Client: The site on this acyl-CoA thioesterase from Alphaproteobacteria combines a strand, whose backbone needs hydrogen-bond partners, with a patch where greasy rings sit beside opposite charges. A 64-residue minibinder has to suit both.

The target is: MATFKVTRKIRFGQTDAAGITYYPRLVEMINDIVEDFFADVVKFSYKEMIVETDYGVPTVNLNVTFKRPAELEDYVDWYLNVTKIGRSSFTVEIEAKVGETDILSAIVTLAYIKGKGAIMKSHPLPTHVKNIMKDYMK

The starting binder is: MNINMNAAILELFRQMRLLAREKGDDALYRRYMAYILQKIAEGRIDPEEVRRIFREFEREYESR

Consultant: All structures here are computed, and every verdict on binding comes from a prediction of the interface rather than a measurement. The binder's opening residues pair with the target's strand from Val60 to Phe66, while its first and second helices reach the patch around the target's Tyr22, Tyr23, Pro24, Arg25 and Glu28.

Client: Each design builds on the best so far, the working design. Is valine in place of the binder's Ile3, with glutamine in place of Arg30, an upgrade?

Consultant: Yes, a predicted upgrade, and both changes stay. Val3 keeps the backbone hydrogen bond to the target's Val64 but loses contact with Phe66. Arg30 bonds to the target's Tyr22 and the backbone of Gly13 and Thr15, yet sits near the positive Arg25. Neutral Gln30 gives up those bonds and rests against Pro24 and Arg25. Relieving repulsion may help, though neither change is tested alone.

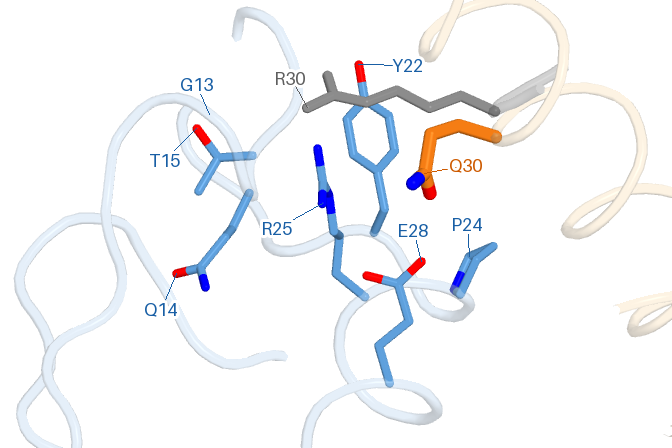
Glutamine (orange, new) in place of Arg30 (gray, old), with target residues in blue, including Tyr22, Pro24 and Arg25. Each close-up shows one of several predicted models, with close polar atoms joined by dashes; the description keeps to bonds found in a majority of the models.

Client: Is the binder worse than the working design with isoleucine in place of Leu37?

Consultant: No, it is predicted to bind better, so Ile37 is kept. Leucine on this second helix touches the target's Tyr23 and Pro24, isoleucine only Tyr23, while the binder's Val3 now reaches Phe66. The differently branched side chain may let the binder settle more comfortably.

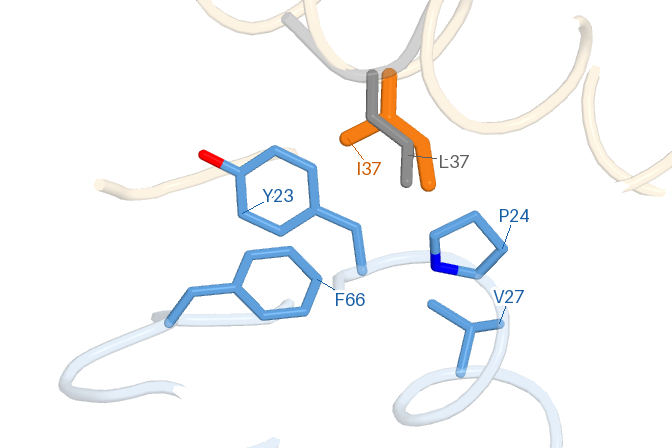
Isoleucine in place of Leu37, beside the target's Tyr23, Pro24, Val27 and Phe66.

Client: With isoleucine in place of Val3 and aspartate in place of Met33, is binding tightened or loosened?

Consultant: Greatly loosened, by the look of the prediction, which finds no reliable placement. Met33 in the working design lies against the target's Pro24 and Val27, a nonpolar surface that would poorly accommodate a charge. Since the starting binder docks with Ile3, aspartate is the likelier culprit.

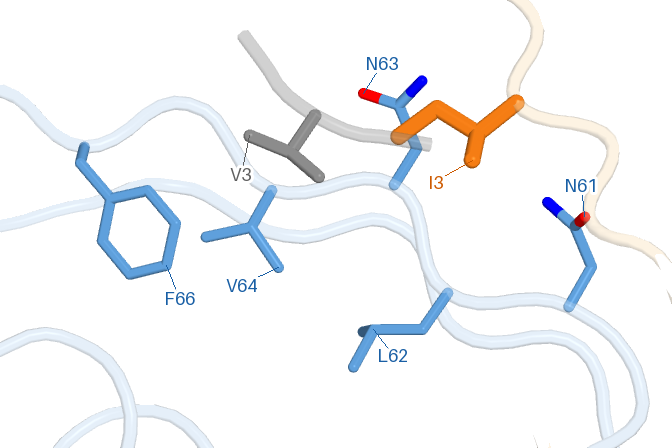
Isoleucine in place of Val3, overlaid on the earlier pose near the target's Val64 and Phe66.

Client: Is tyrosine in place of Phe54 an upgrade?

Consultant: No, more of a sidegrade in the model, so Phe54 stays. Neither ring on the binder's third helix makes lasting contact with the target, and the added hydroxyl seems to matter little.

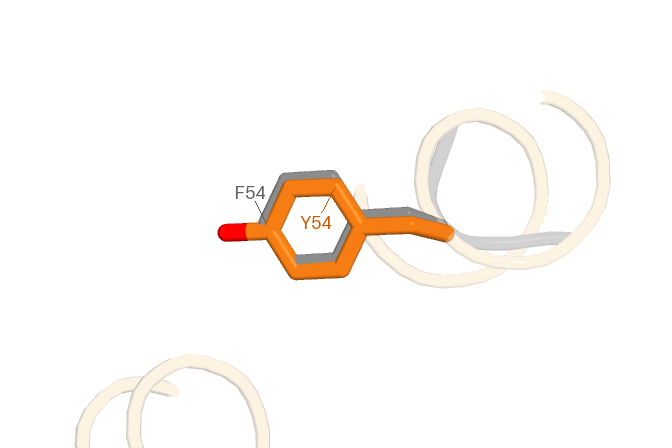
Tyrosine in place of Phe54, with no target residue near enough to show.

Client: Does leucine in place of Arg17 make this a worse binder?

Consultant: Yes, it is predicted to bind far worse, with no dependable docking. Arg17, on the first helix, forms a salt bridge with the target's Glu28. Leucine cannot pair with that charge, which suggests the bridge is an anchor.

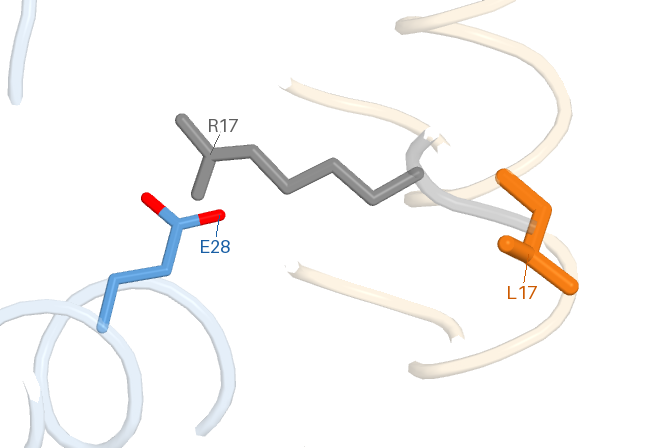
Leucine in place of Arg17, overlaid on the earlier pose beside the target's Glu28.

Client: Does leucine in place of Met5 tighten or loosen binding?

Consultant: Seemingly neither, in the prediction, and Met5 remains. Both of these strand residues bond backbone to backbone with the target's Leu62 and lean on its side chain, so either greasy residue appears adequate.

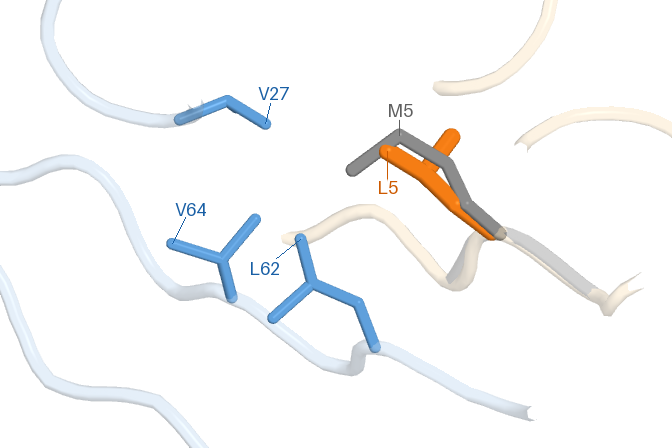
Leucine in place of Met5, near the target's Val27, Leu62 and Val64.

Client: Is arginine in place of Asn6, with glutamine in place of Arg17, an upgrade?

Consultant: No, a large predicted downgrade, leaving the binder's position uncertain. Asn6 only grazes the target's Val60 and Asn61, while Arg17 supplies the salt bridge to Glu28. Removing that charge again is a plausible cause, although a bulky arginine on the binder's strand could contribute.

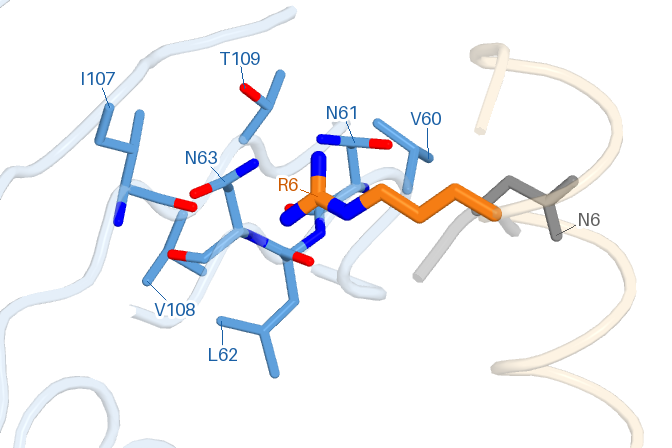
Arginine in place of Asn6, overlaid on the earlier pose near the target's Val60 and Asn61.

Client: Is the binder worse with arginine in place of Leu10?

Consultant: Yes, it is expected to bind far worse, and no convincing complex emerges. Leu10, on the first helix, nestles against the target's Thr59, Asn61 and Leu62. A long, charged side chain probably cannot be buried there.

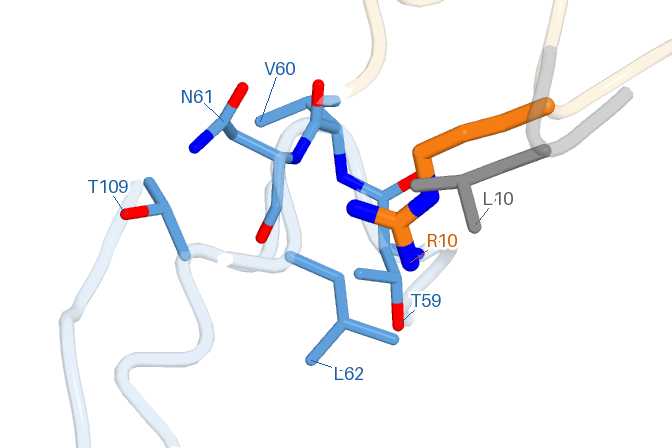
Arginine in place of Leu10, overlaid on the earlier pose by the target's Thr59, Asn61 and Leu62.

Client: With methionine in place of Leu10, is binding tightened or loosened?

Consultant: Loosened, going by the model, so Leu10 stays. Methionine still touches the target's Thr59 and Leu62 but misses Asn61, and the binder's Asn4 loses its hydrogen bond to Asn61 too. Shape seems to matter here as well as greasiness.

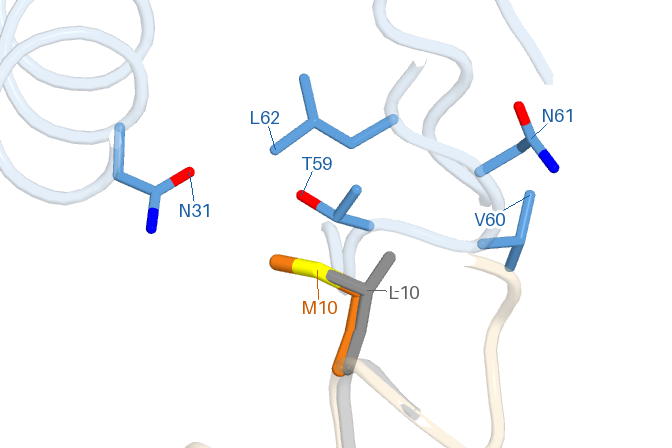
Methionine in place of Leu10, near the target's Thr59, Asn61 and Leu62.

Client: Is glutamine in place of Asp26, with tryptophan in place of Met33, an upgrade?

Consultant: No, a large computed downgrade. Gln26 loses aspartate's salt bridge to the target's Arg25 and finds no steady replacement. Trp33 keeps methionine's contacts with Pro24 and Val27 and adds a hydrogen bond to Glu28, but the binder's Leu10 slips off the target's Leu62. The lost bridge, the extra bulk or both could be responsible.

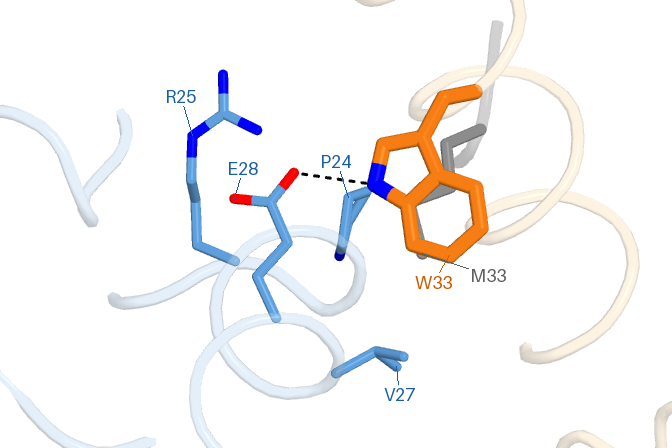
Tryptophan in place of Met33, by the target's Pro24, Val27 and Glu28.

Client: Do lysine in place of Gln30 and valine in place of Ile37 make a worse binder?

Consultant: Yes, far worse by prediction, with no trustworthy pose. In the working design, Gln30 rests on the target's Pro24 and Arg25 and bonds to Glu28, while Ile37 meets Tyr23. Lysine restores a positive charge near Arg25, and valine shortens the reach toward Tyr23. Either might hurt, though the starting binder does dock with a positive residue at 30.

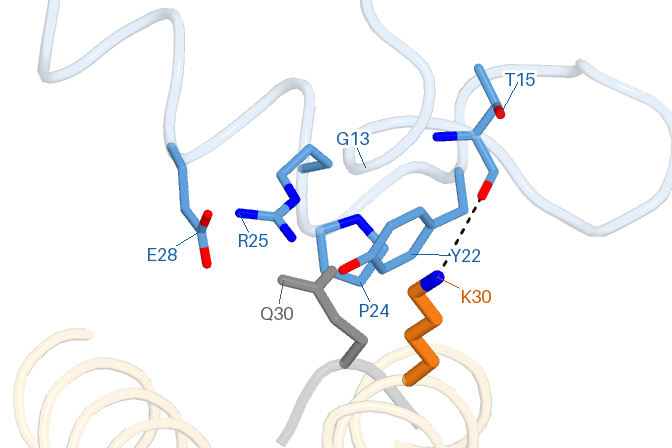
Lysine in place of Gln30, near the target's Pro24, Arg25 and Glu28.

Client: With threonine in place of Val3 and isoleucine in place of Leu10, is binding tightened or loosened?

Consultant: Sharply loosened, as modelled, and the docking becomes unreliable. Threonine puts a hydroxyl where Val3 meets the target's Phe66. Isoleucine branches closer to the backbone than Leu10 and may fit poorly against the target's Thr59, Asn61 and Leu62. Their effects cannot be separated.

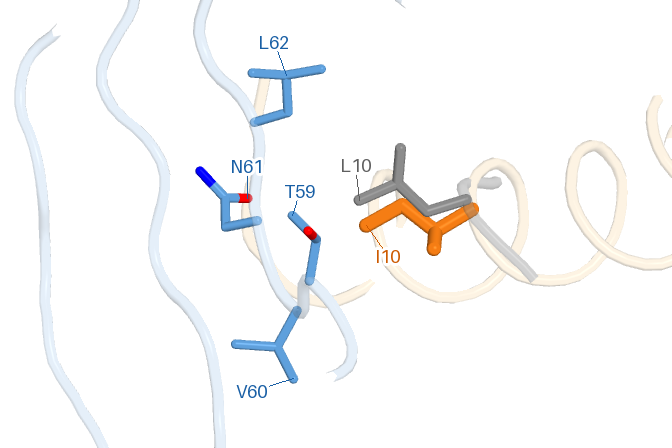
Isoleucine in place of Leu10, overlaid on the earlier pose along the target's Thr59 to Leu62.

Client: Is proline in place of the binder's Leu28 an upgrade?

Consultant: Yes, a predicted upgrade, and it joins the working design. Neither residue holds a contact with the target, though the binder's Ala34 gains one with the target's Tyr22. Proline might adjust the start of the second helix, but the contacts alone do not explain the gain.

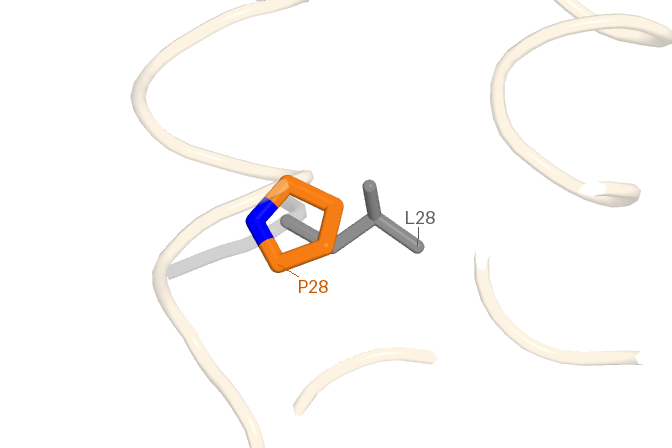
Proline in place of the binder's Leu28, with no target residue in range.

Client: Is the binder worse with glycine in place of Met33 and asparagine in place of Ala34?

Consultant: No, it is predicted to bind far better, and both changes carry forward. Gly33 gives up methionine's packing on the target's Pro24 and Val27, just brushing Pro24. Asn34 keeps alanine's contacts with Tyr22 and Pro24, and adds packing on Tyr23 and a hydrogen bond to its backbone. The binder's Phe13 and Tyr29 also reach Pro24. Perhaps glycine makes room for asparagine to engage, but the credit belongs to the pair.

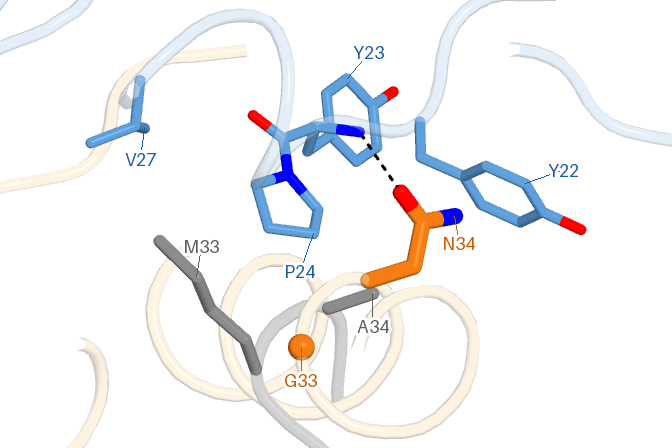
Glycine in place of Met33 and asparagine in place of Ala34, by the target's Tyr22, Tyr23, Pro24 and Val27.

Client: Do lysine in place of Asn2 and alanine in place of Ile40 tighten or loosen binding?

Consultant: They loosen it, by the look of the model, so neither is kept. Asn2 hydrogen-bonds to the target's Asn63, Thr65 and the Val64 backbone, whereas lysine merely rests on Thr65. That loss is the visible suspect. Position 40 has no steady target contact either way, though alanine could weaken the binder's own packing.

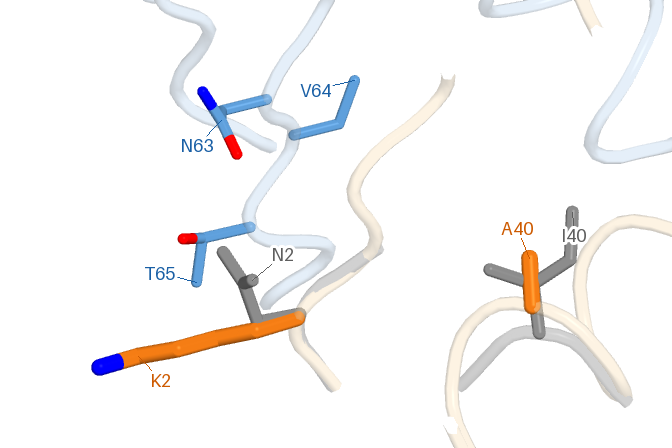
Lysine in place of Asn2 and alanine in place of Ile40, with the target's Asn63, Val64 and Thr65.

Client: Is leucine in place of Met5, with lysine in place of Arg17, an upgrade?

Consultant: No, a predicted downgrade. Leu5 preserves the contacts with the target's Leu62. Lys17 keeps the salt bridge to Glu28 but lacks arginine's packing against it, and the binder's Phe13 and Asn34 lose touch with the target's Pro24. Leu5 alone makes little difference in an earlier design, so lysine is the likelier cause.

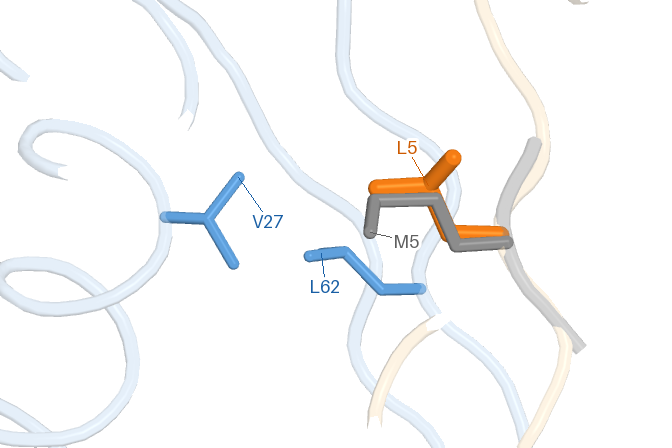
Leucine in place of Met5, beside the target's Val27 and Leu62.

Client: Which design is best overall?

Consultant: The one carrying Val3, Pro28, Gln30, Gly33, Asn34 and Ile37. It has a confidently modelled interface and is predicted to bind far better than the start.

Its sequence is: MNVNMNAAILELFRQMRLLAREKGDDAPYQRYGNYIIQKIAEGRIDPEEVRRIFREFEREYESR

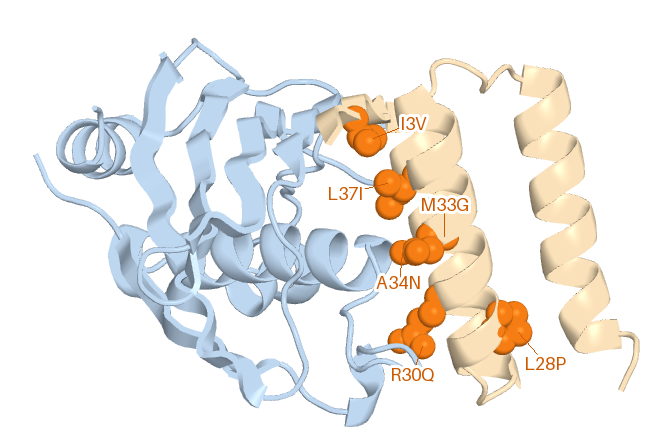
The final complex, with the target pale blue, the binder pale orange and side chains that differ from the start as orange spheres.

Client: So what does this target want from a binder?

Consultant: Along the target's strand, the predictions favor backbone pairing through binder positions 1, 3, 5 and 7, with nonpolar side chains at 1, 3 and 5. Asparagines at 2 and 4 supply hydrogen bonds, and leucine at 10 fares better than methionine or arginine.

At the target's charged pair, they favor the binder's Arg17 opposite Glu28, and Asp26 and a neutral Gln30 by Arg25. Around the target's Tyr23 and Pro24, they favor Gly33 together with Asn34, and isoleucine at 37. Proline at binder position 28 seems to help indirectly.

They argue against removing the charge at 17 or adding one at 10. Aspartate or tryptophan at 33 and lysine at 2 or 30 also look unpromising, though each appears only alongside another change.